# Editing a minibinder against a putative lactoylglutathione lyase

The target was a putative lactoylglutathione lyase from Actinomycetota, or possibly one domain of it.

Target sequence: MVVSDMAAALAFYRRLGLEFGEDFGGHVEAELPGGFRLTLDSEANIHSFHPDFPKQLNGKTGRIGLAFRCESAAEVDSMFEDLVGAGYHGELKPFDAFWGQRYASVQDPDGNGVDLYAPLD

Starting minibinder: GRKLYIYIYFNYGDDDIRYVLFLEPGPDKNTAKVIFAVIRSIDDDTVEVSATFFDAVNGDLTFIEETTKTVPKSEAPILINELEERLR

Predicted complex (target, then binder):
Amino acid sequence: MVVSDMAAALAFYRRLGLEFGEDFGGHVEAELPGGFRLTLDSEANIHSFHPDFPKQLNGKTGRIGLAFRCESAAEVDSMFEDLVGAGYHGELKPFDAFWGQRYASVQDPDGNGVDLYAPLD
Amino acid sequence: GRKLYIYIYFNYGDDDIRYVLFLEPGPDKNTAKVIFAVIRSIDDDTVEVSATFFDAVNGDLTFIEETTKTVPKSEAPILINELEERLR
């Protein structure tokens, strides 16, 4: 994931429970289950070796939304309120989805969609 | 720990294809159970959901099985939730 402000992105994703390693020149990694990794790369670092890299791609590229499973429906609400209270954008307030989940959506500092969910009861 | 899943959207002309990845932590940090689902619009009311199940060890995937169902768009979130619950 390309981020415009590494400190802001780290603050956001740490609130969601991700643990990041050391920052190496605008590159940071979080370990995921199964040996996968989520990487954050600063726009400045990408432009240092790819000076024509666009800041944002329009219309022709796929987008990735992330979803975090909370431990409970109540945690969906409390996590949403924590993020919005910290100044992040709330896209969808928590609601009971017809598919059996408590569901909410926020945006990260760069406008990427991040969903929060848990099974109802 | 939190379970992470990722939605990927492709906007190619009028195609509406979604990709969903579920990671269920295994007994060890380096292991997980994985579902990769492809949700493809058949028409205005219907989607095809293809789900592929893998075991992951150190990021290496081993195929387990694949299922495909055609369902109404209104039922797709229910089916996806049921697929995730199978990992538990």

All structures and binding outcomes described here were predicted by computer, and none was measured.

Round 1. G59L+S74L gave a predicted gain and was carried forward. The starting design could not be placed reliably on the target, but this variant could. Loop residue Leu59 formed a backbone hydrogen bond with target Gly34 and lay against target Gly35 and Phe36, while helix residue Leu74 only grazed target Phe98. Nonpolar contact with Phe36 was a plausible benefit, though neither edit was tested alone.

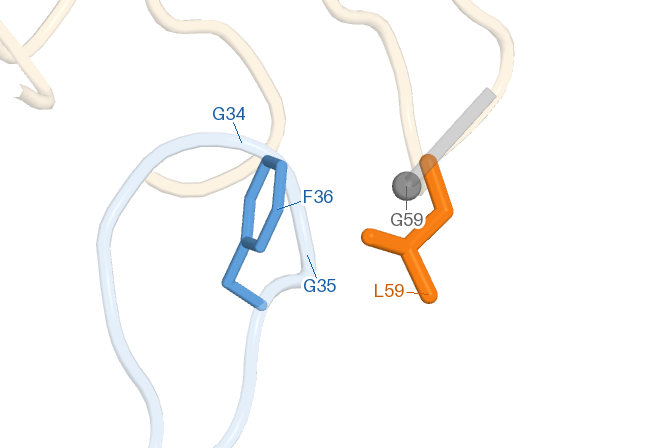
G59L beside target Gly34, Gly35 and Phe36, with the old side chain gray, the new one orange and target residues blue. Each close-up shows one of several predicted models, with close polar atoms joined by dashes; the text follows the consensus of the predictions, so the two can differ.

Round 2. A32D+R88K ranked lower than the best design so far. Binder Ala32, on the third strand, had rested against target Pro33, and terminal Arg88 against the like-charged target Arg69. The variant's placement was uncertain. Putting a charged aspartate against a nonpolar proline ring may have been costly, but the lysine could also have contributed.

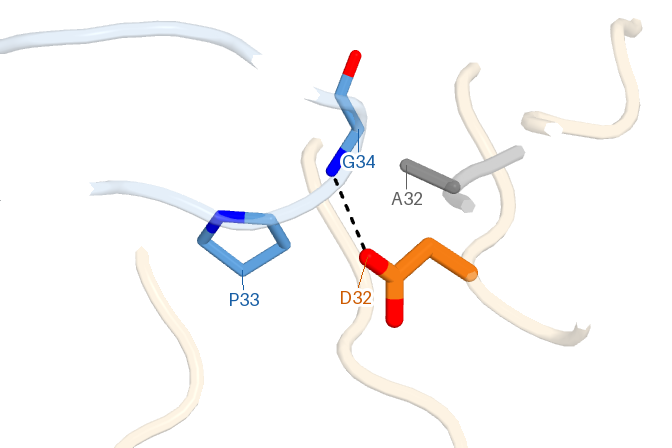
A32D beside target Pro33 and Gly34.

Round 3. R2Y+L61V+E84M underperformed in silico, leaving no reliable model of the complex. Binder loop residue Arg2 had formed a salt bridge with target Glu75 and a hydrogen bond to the target Leu16 backbone. Helix residue Glu84 had paired with target Arg69 and hydrogen-bonded to target Tyr117, while Leu61 only brushed target Phe36. Removing both charged partners was a likely cause.

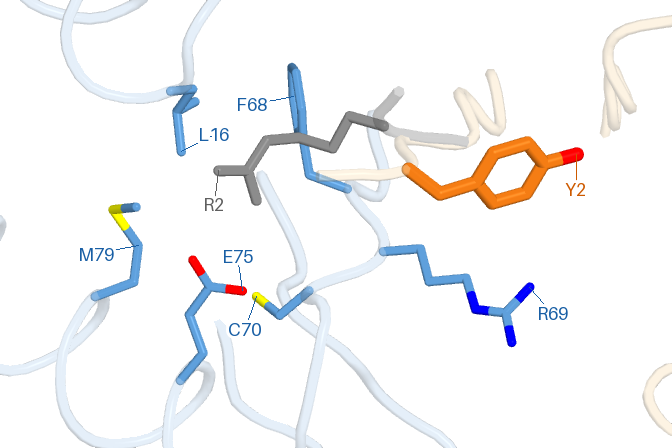
R2Y near target Leu16, Arg69 and Glu75.

Round 4. A32R+E85V+R88H brought a large predicted loss, and the binder's position became uncertain. Its helix residue Glu85 had made no lasting contact, and Arg88 had lain against target Arg69. A long, charged arginine may have fitted poorly where Ala32 had met target Pro33, although the three effects could not be separated.

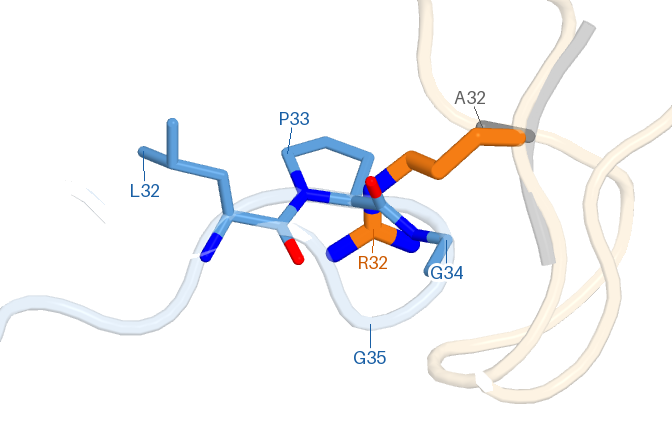
A32R, laid onto the earlier design's pose, near target Leu32, Pro33 and Gly34.

Round 5. Y5L+L61F+E84D left the ranking about unchanged and was not kept. On the binder's first strand, Leu5 lost most of the tyrosine's contact with target Tyr117, whereas Phe61 engaged target Phe36 more fully than leucine had. The shorter Asp84 kept the hydrogen bond to Tyr117 but lost the salt bridge with target Arg69. Gains and losses may have cancelled.

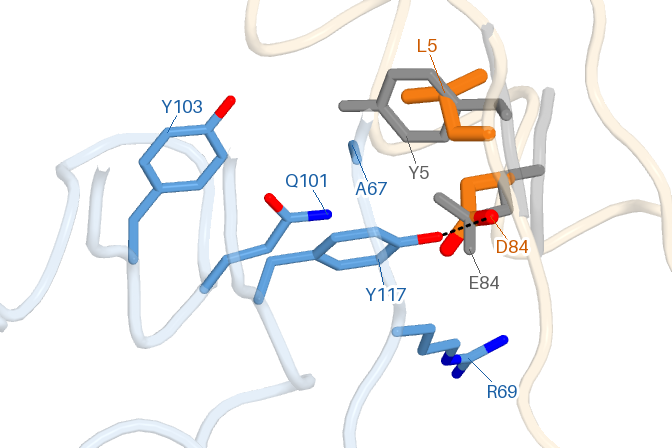
Y5L and E84D near target Ala67, Arg69 and Tyr117.

Round 6. Y7M was predicted to boost binding, and the variant became the best design so far. Binder Tyr7 had only skimmed target Gly65 and Leu66, but Met7 formed a backbone hydrogen bond with target Ala67. Binder Leu4 also gained contact with target Leu18 and Pro33, and binder Tyr9 with Leu66. Since the new bond used main-chain atoms, the slimmer, flexible methionine probably helped by letting the two strands settle together.

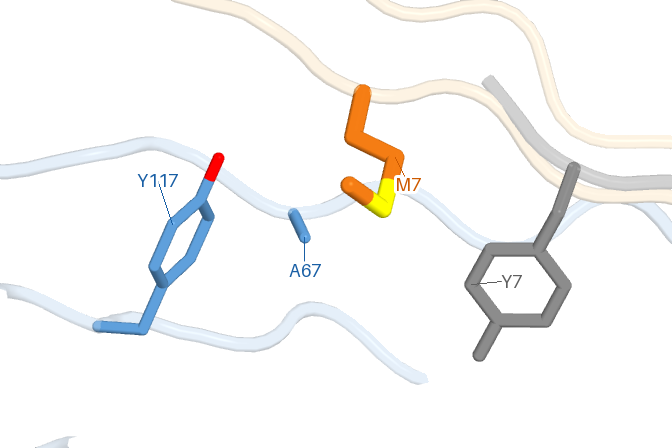
Y7M near target Ala67 and Tyr117, with the old binder laid onto the new pose.

Round 7. The predicted effect of R2K+N11D+V57I was negative. Binder Lys2 exchanged arginine's salt bridge with target Glu75 for a backbone hydrogen bond to target Glu71. Asp11 gained a backbone bond with target Arg63, and Ile57, like valine, scarcely reached target Gly34. Binder Leu4 and Leu23 both lost contact with target Pro33. Keeping a positive charge at position 2 had not preserved the ion pair.

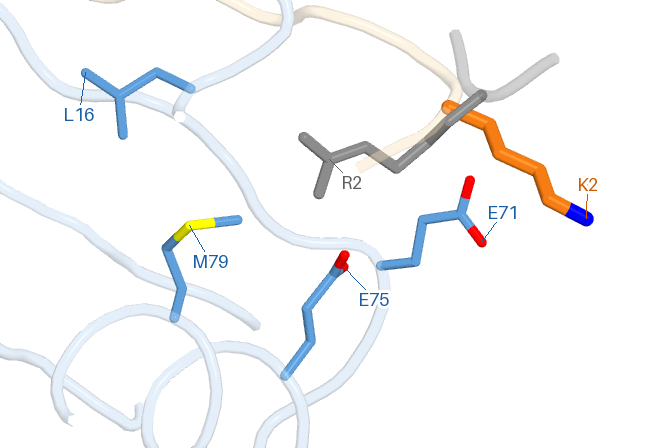
R2K near target Leu16, Glu71 and Glu75.

Round 8. V20H+E24H+S41K outperformed the best design so far in silico and replaced it. Binder positions 20 and 41 had no persistent target contact before or after. On the second strand, His24 gave up glutamate's salt bridge with target Arg69, only grazing that residue and target Pro33. Elsewhere, binder Met7 settled against target Ala67 and binder Pro77 against target Phe98. The edited residues' own contacts did not explain the gain.

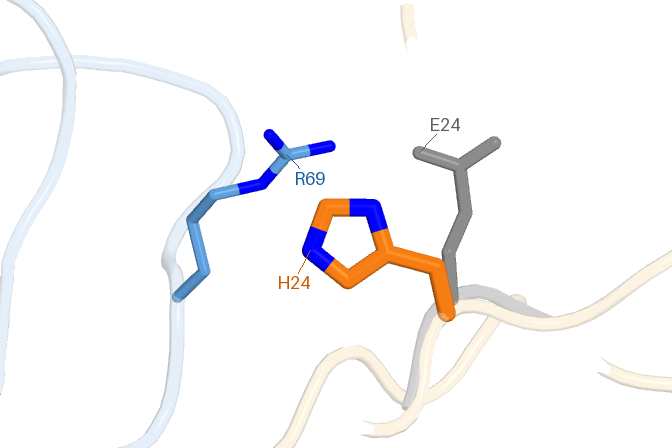
E24H beside target Arg69.

Round 9. E85Q made no appreciable predicted difference and was set aside. Binder Glu85 had just brushed target Pro119, and glutamine held no lasting contact. The charge at this end of the helix appeared dispensable.

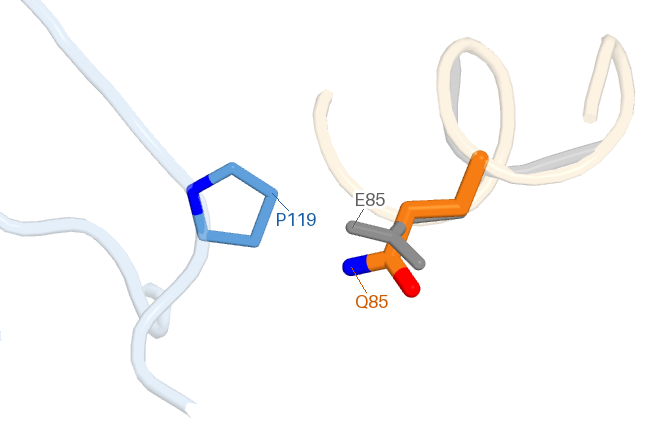
E85Q near target Pro119.

Round 10. A32L ranked far lower. Replacing the binder alanine that lay against target Pro33 was enough to leave the complex without a dependable arrangement. Leucine is also nonpolar, so its bulk was the likely problem, which would fit the earlier results with aspartate and arginine.

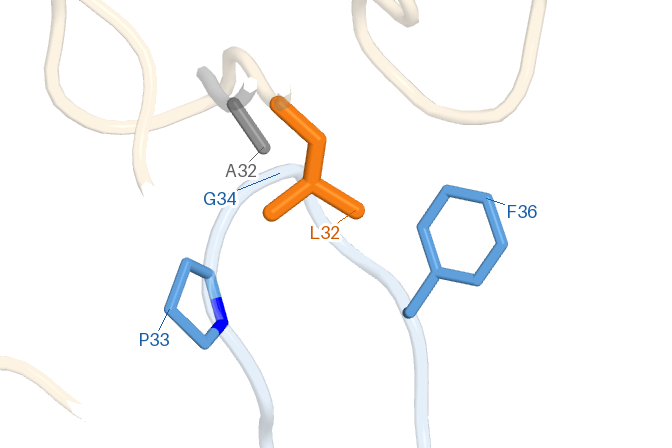
A32L near target Pro33, Gly34 and Phe36.

Round 11. N11T+R88W was predicted to diminish binding sharply, and the variant could not be positioned reliably. Binder Asn11 had hydrogen-bonded to the target Arg63 backbone, whereas Arg88 had hardly reached target Arg69. Branched threonine may have disturbed the strand pairing, or bulky tryptophan may have crowded the end of the helix.

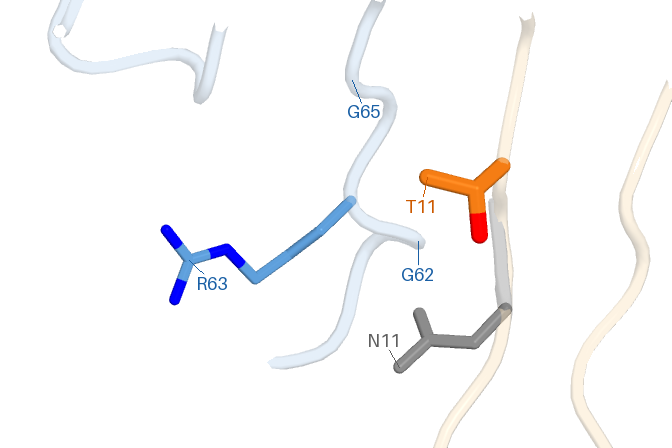
N11T, laid onto the earlier design's pose, near target Gly62, Arg63 and Gly65.

Round 12. I8L+T31L produced a large predicted loss and an uncertain placement. Binder Ile8 had nestled against target Ile64 and Leu66, and Thr31 had shared a backbone hydrogen bond with target Gly34. Both original residues branch at the beta carbon, a shape that favors strands, so leucine may have altered the sheet as well as the fit.

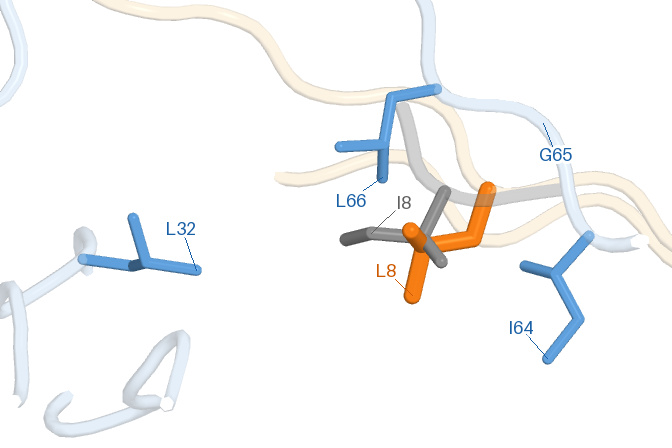
I8L near target Leu32, Ile64 and Leu66.

Round 13. A32G underperformed badly in silico. Binder Gly32 lost the contact with target Pro33 and only skimmed target Gly34, which binder Ala56 now met. With both larger and smaller residues ranking lower, alanine's methyl group seemed to fill a tight space. Glycine may also have loosened the strand.

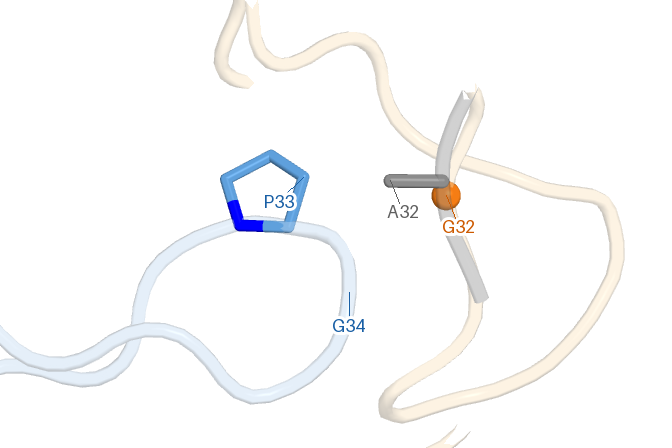
A32G beside target Pro33 and Gly34.

Round 14. R18N+I35L+V71I ranked higher and became the best design so far. None of these binder strand positions had a lasting target contact, before or after. Binder Arg2, however, gained a salt bridge with target Glu71 alongside the one with Glu75. The benefit may have come indirectly through the binder's fold, and no single edit could be credited.

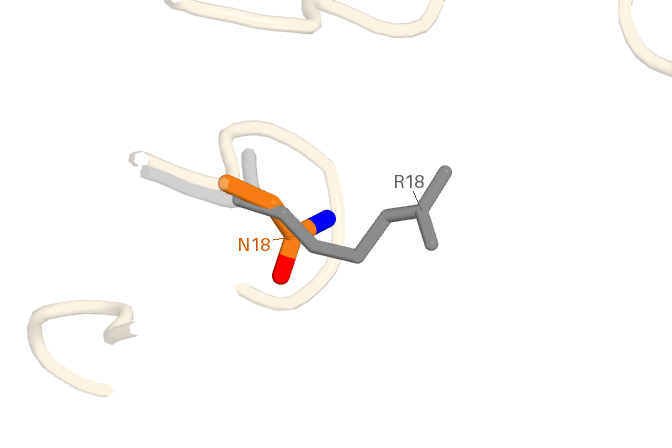
R18N, with no target residue close enough to be drawn.

Round 15. For R2Q, the predicted effect was strongly negative. Binder Gln2 lost both salt bridges and only brushed target Glu71, Glu75, Leu16 and Met79. Binder Leu4 and Leu23 also left target Pro33, and Ile8 left target Ile64. Together with the tyrosine and lysine variants, this suggested that arginine's long reach and broad, charged tip anchored the neighboring interface.

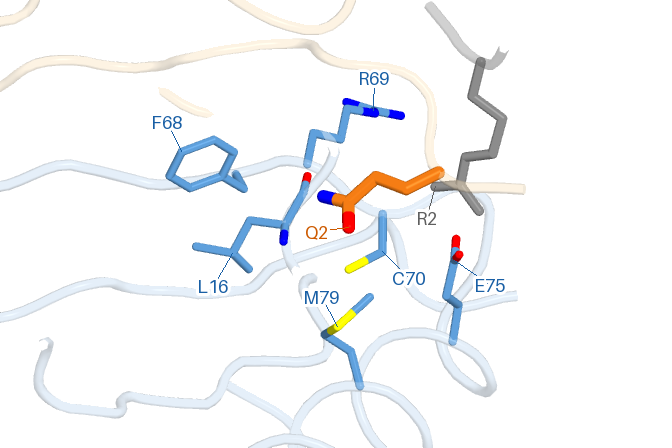
R2Q near target Leu16, Glu75 and Met79, with the old binder laid onto the new pose.

Round 16. E85R+R88Q ranked about level with the best design so far and was not adopted. Binder Glu85 had by now paired with target Arg69, and Arg85 paired with target Asp121 instead. Gln88 removed a positive charge near Arg69, but binder Glu84 lost its salt bridge to that residue. The helix end appeared to trade charge interactions without net benefit.

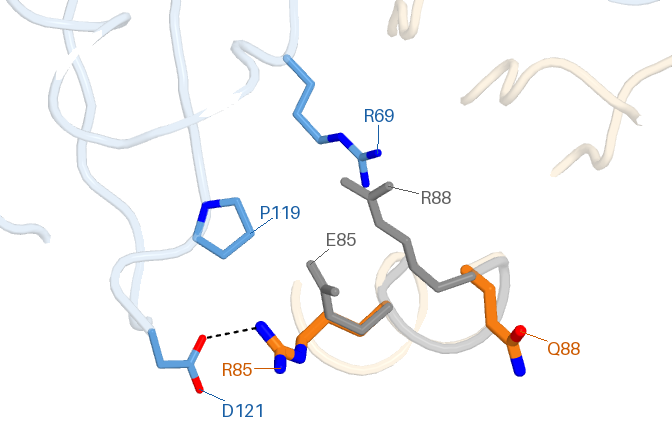
E85R and R88Q near target Arg69, Pro119 and Asp121.

Round 17. L4Y led to a large predicted loss. Binder loop residue Leu4 had sat among target Leu18, Pro33 and Phe68, but tyrosine kept only a glancing contact with Pro33. Binder Arg2 also lost its hold on target Glu71. The larger, hydroxyl-bearing ring probably did not fit this nonpolar patch.

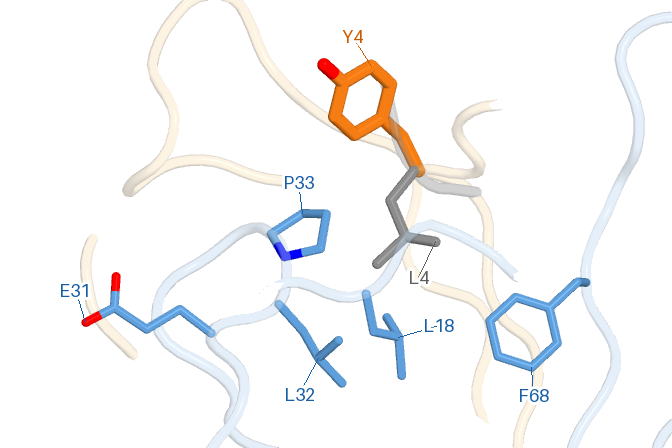
L4Y near target Leu18, Pro33 and Phe68.

Round 18. P77I+E84K ranked much lower. Binder Ile77 met target Phe98 and Trp99, as proline had. Lys84 still lay against target Tyr117 but lost the hydrogen bond to it and the salt bridge with target Arg69. Binder Asn81 lost its bond to the Trp99 backbone, and Arg2 its pairing with target Glu71. Charge reversal near Arg69 was a plausible cause, though replacing proline could also have shifted the helix.

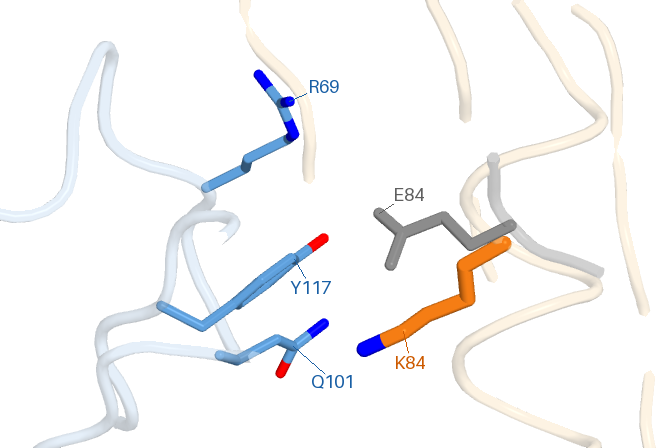
E84K near target Arg69, Gln101 and Tyr117.

Round 19. L23Y+N58R+E84K was predicted to diminish binding greatly, with no trustworthy placement remaining. Binder Leu23 had fitted against target Leu32, Pro33 and Phe36, and loop residue Asn58 had shared a backbone bond with target Gly34. Crowding at either site could have added to the loss of Glu84's bonds with target Arg69 and Tyr117.

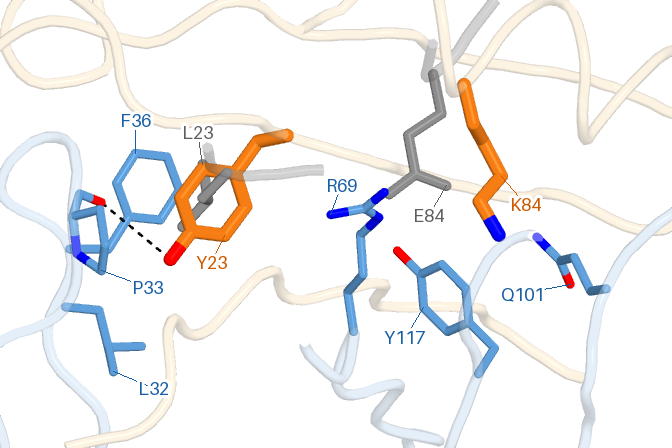
L23Y and E84K near target Leu32, Pro33, Phe36, Arg69 and Tyr117.

The best design overall came from round 14 and ranked far higher than the start, with a confidently predicted interface. It carried Y7M+R18N+V20H+E24H+I35L+S41K+G59L+V71I+S74L.

Final sequence: GRKLYIMIYFNYGDDDINYHLFLHPGPDKNTAKVLFAVIRKIDDDTVEVSATFFDAVNLDLTFIEETTKTIPKLEAPILINELEERLR

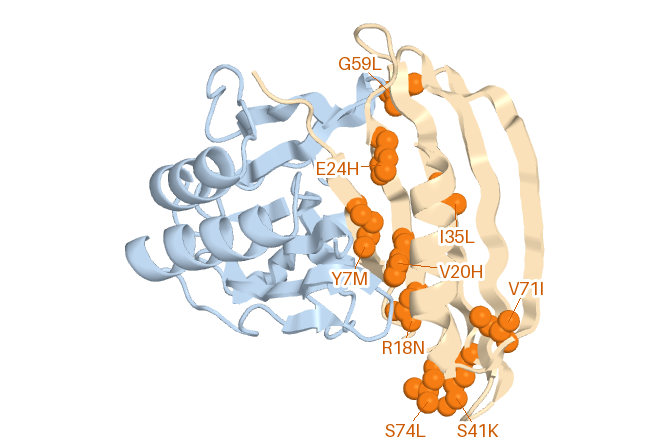
The whole final complex, with the target pale blue, the binder pale orange and side chains that differ from the start as orange spheres.

The predictions favored a binder strand that paired with the target backbone at Arg63, Gly65, Ala67 and Arg69, through binder Asn11, Tyr9, Met7 and Tyr5. Methionine suited position 7 better than tyrosine. On the alternating positions, nonpolar Ile6, Ile8 and Phe10 covered target Leu32, Ile64, Leu66 and Phe68. The clearest preferences were for arginine at binder position 2, facing target Glu71 and Glu75, leucine at position 4, and alanine at position 32, against target Pro33.

Less directly, the models supported binder Leu23 and Leu59 against target Phe36, Pro77 and Ile78 against target Phe98 and Trp99, polar Asn81 bonding to target Trp99 and Gln101, and an acidic residue at position 84 near target Arg69 and Tyr117. Binder positions 85 and 88 tolerated some polar replacements. The predictions argued against a neutral residue at position 2, a bulky ring at position 4, anything larger or smaller than alanine at position 32 and, from combined edits only, a positive charge at position 84.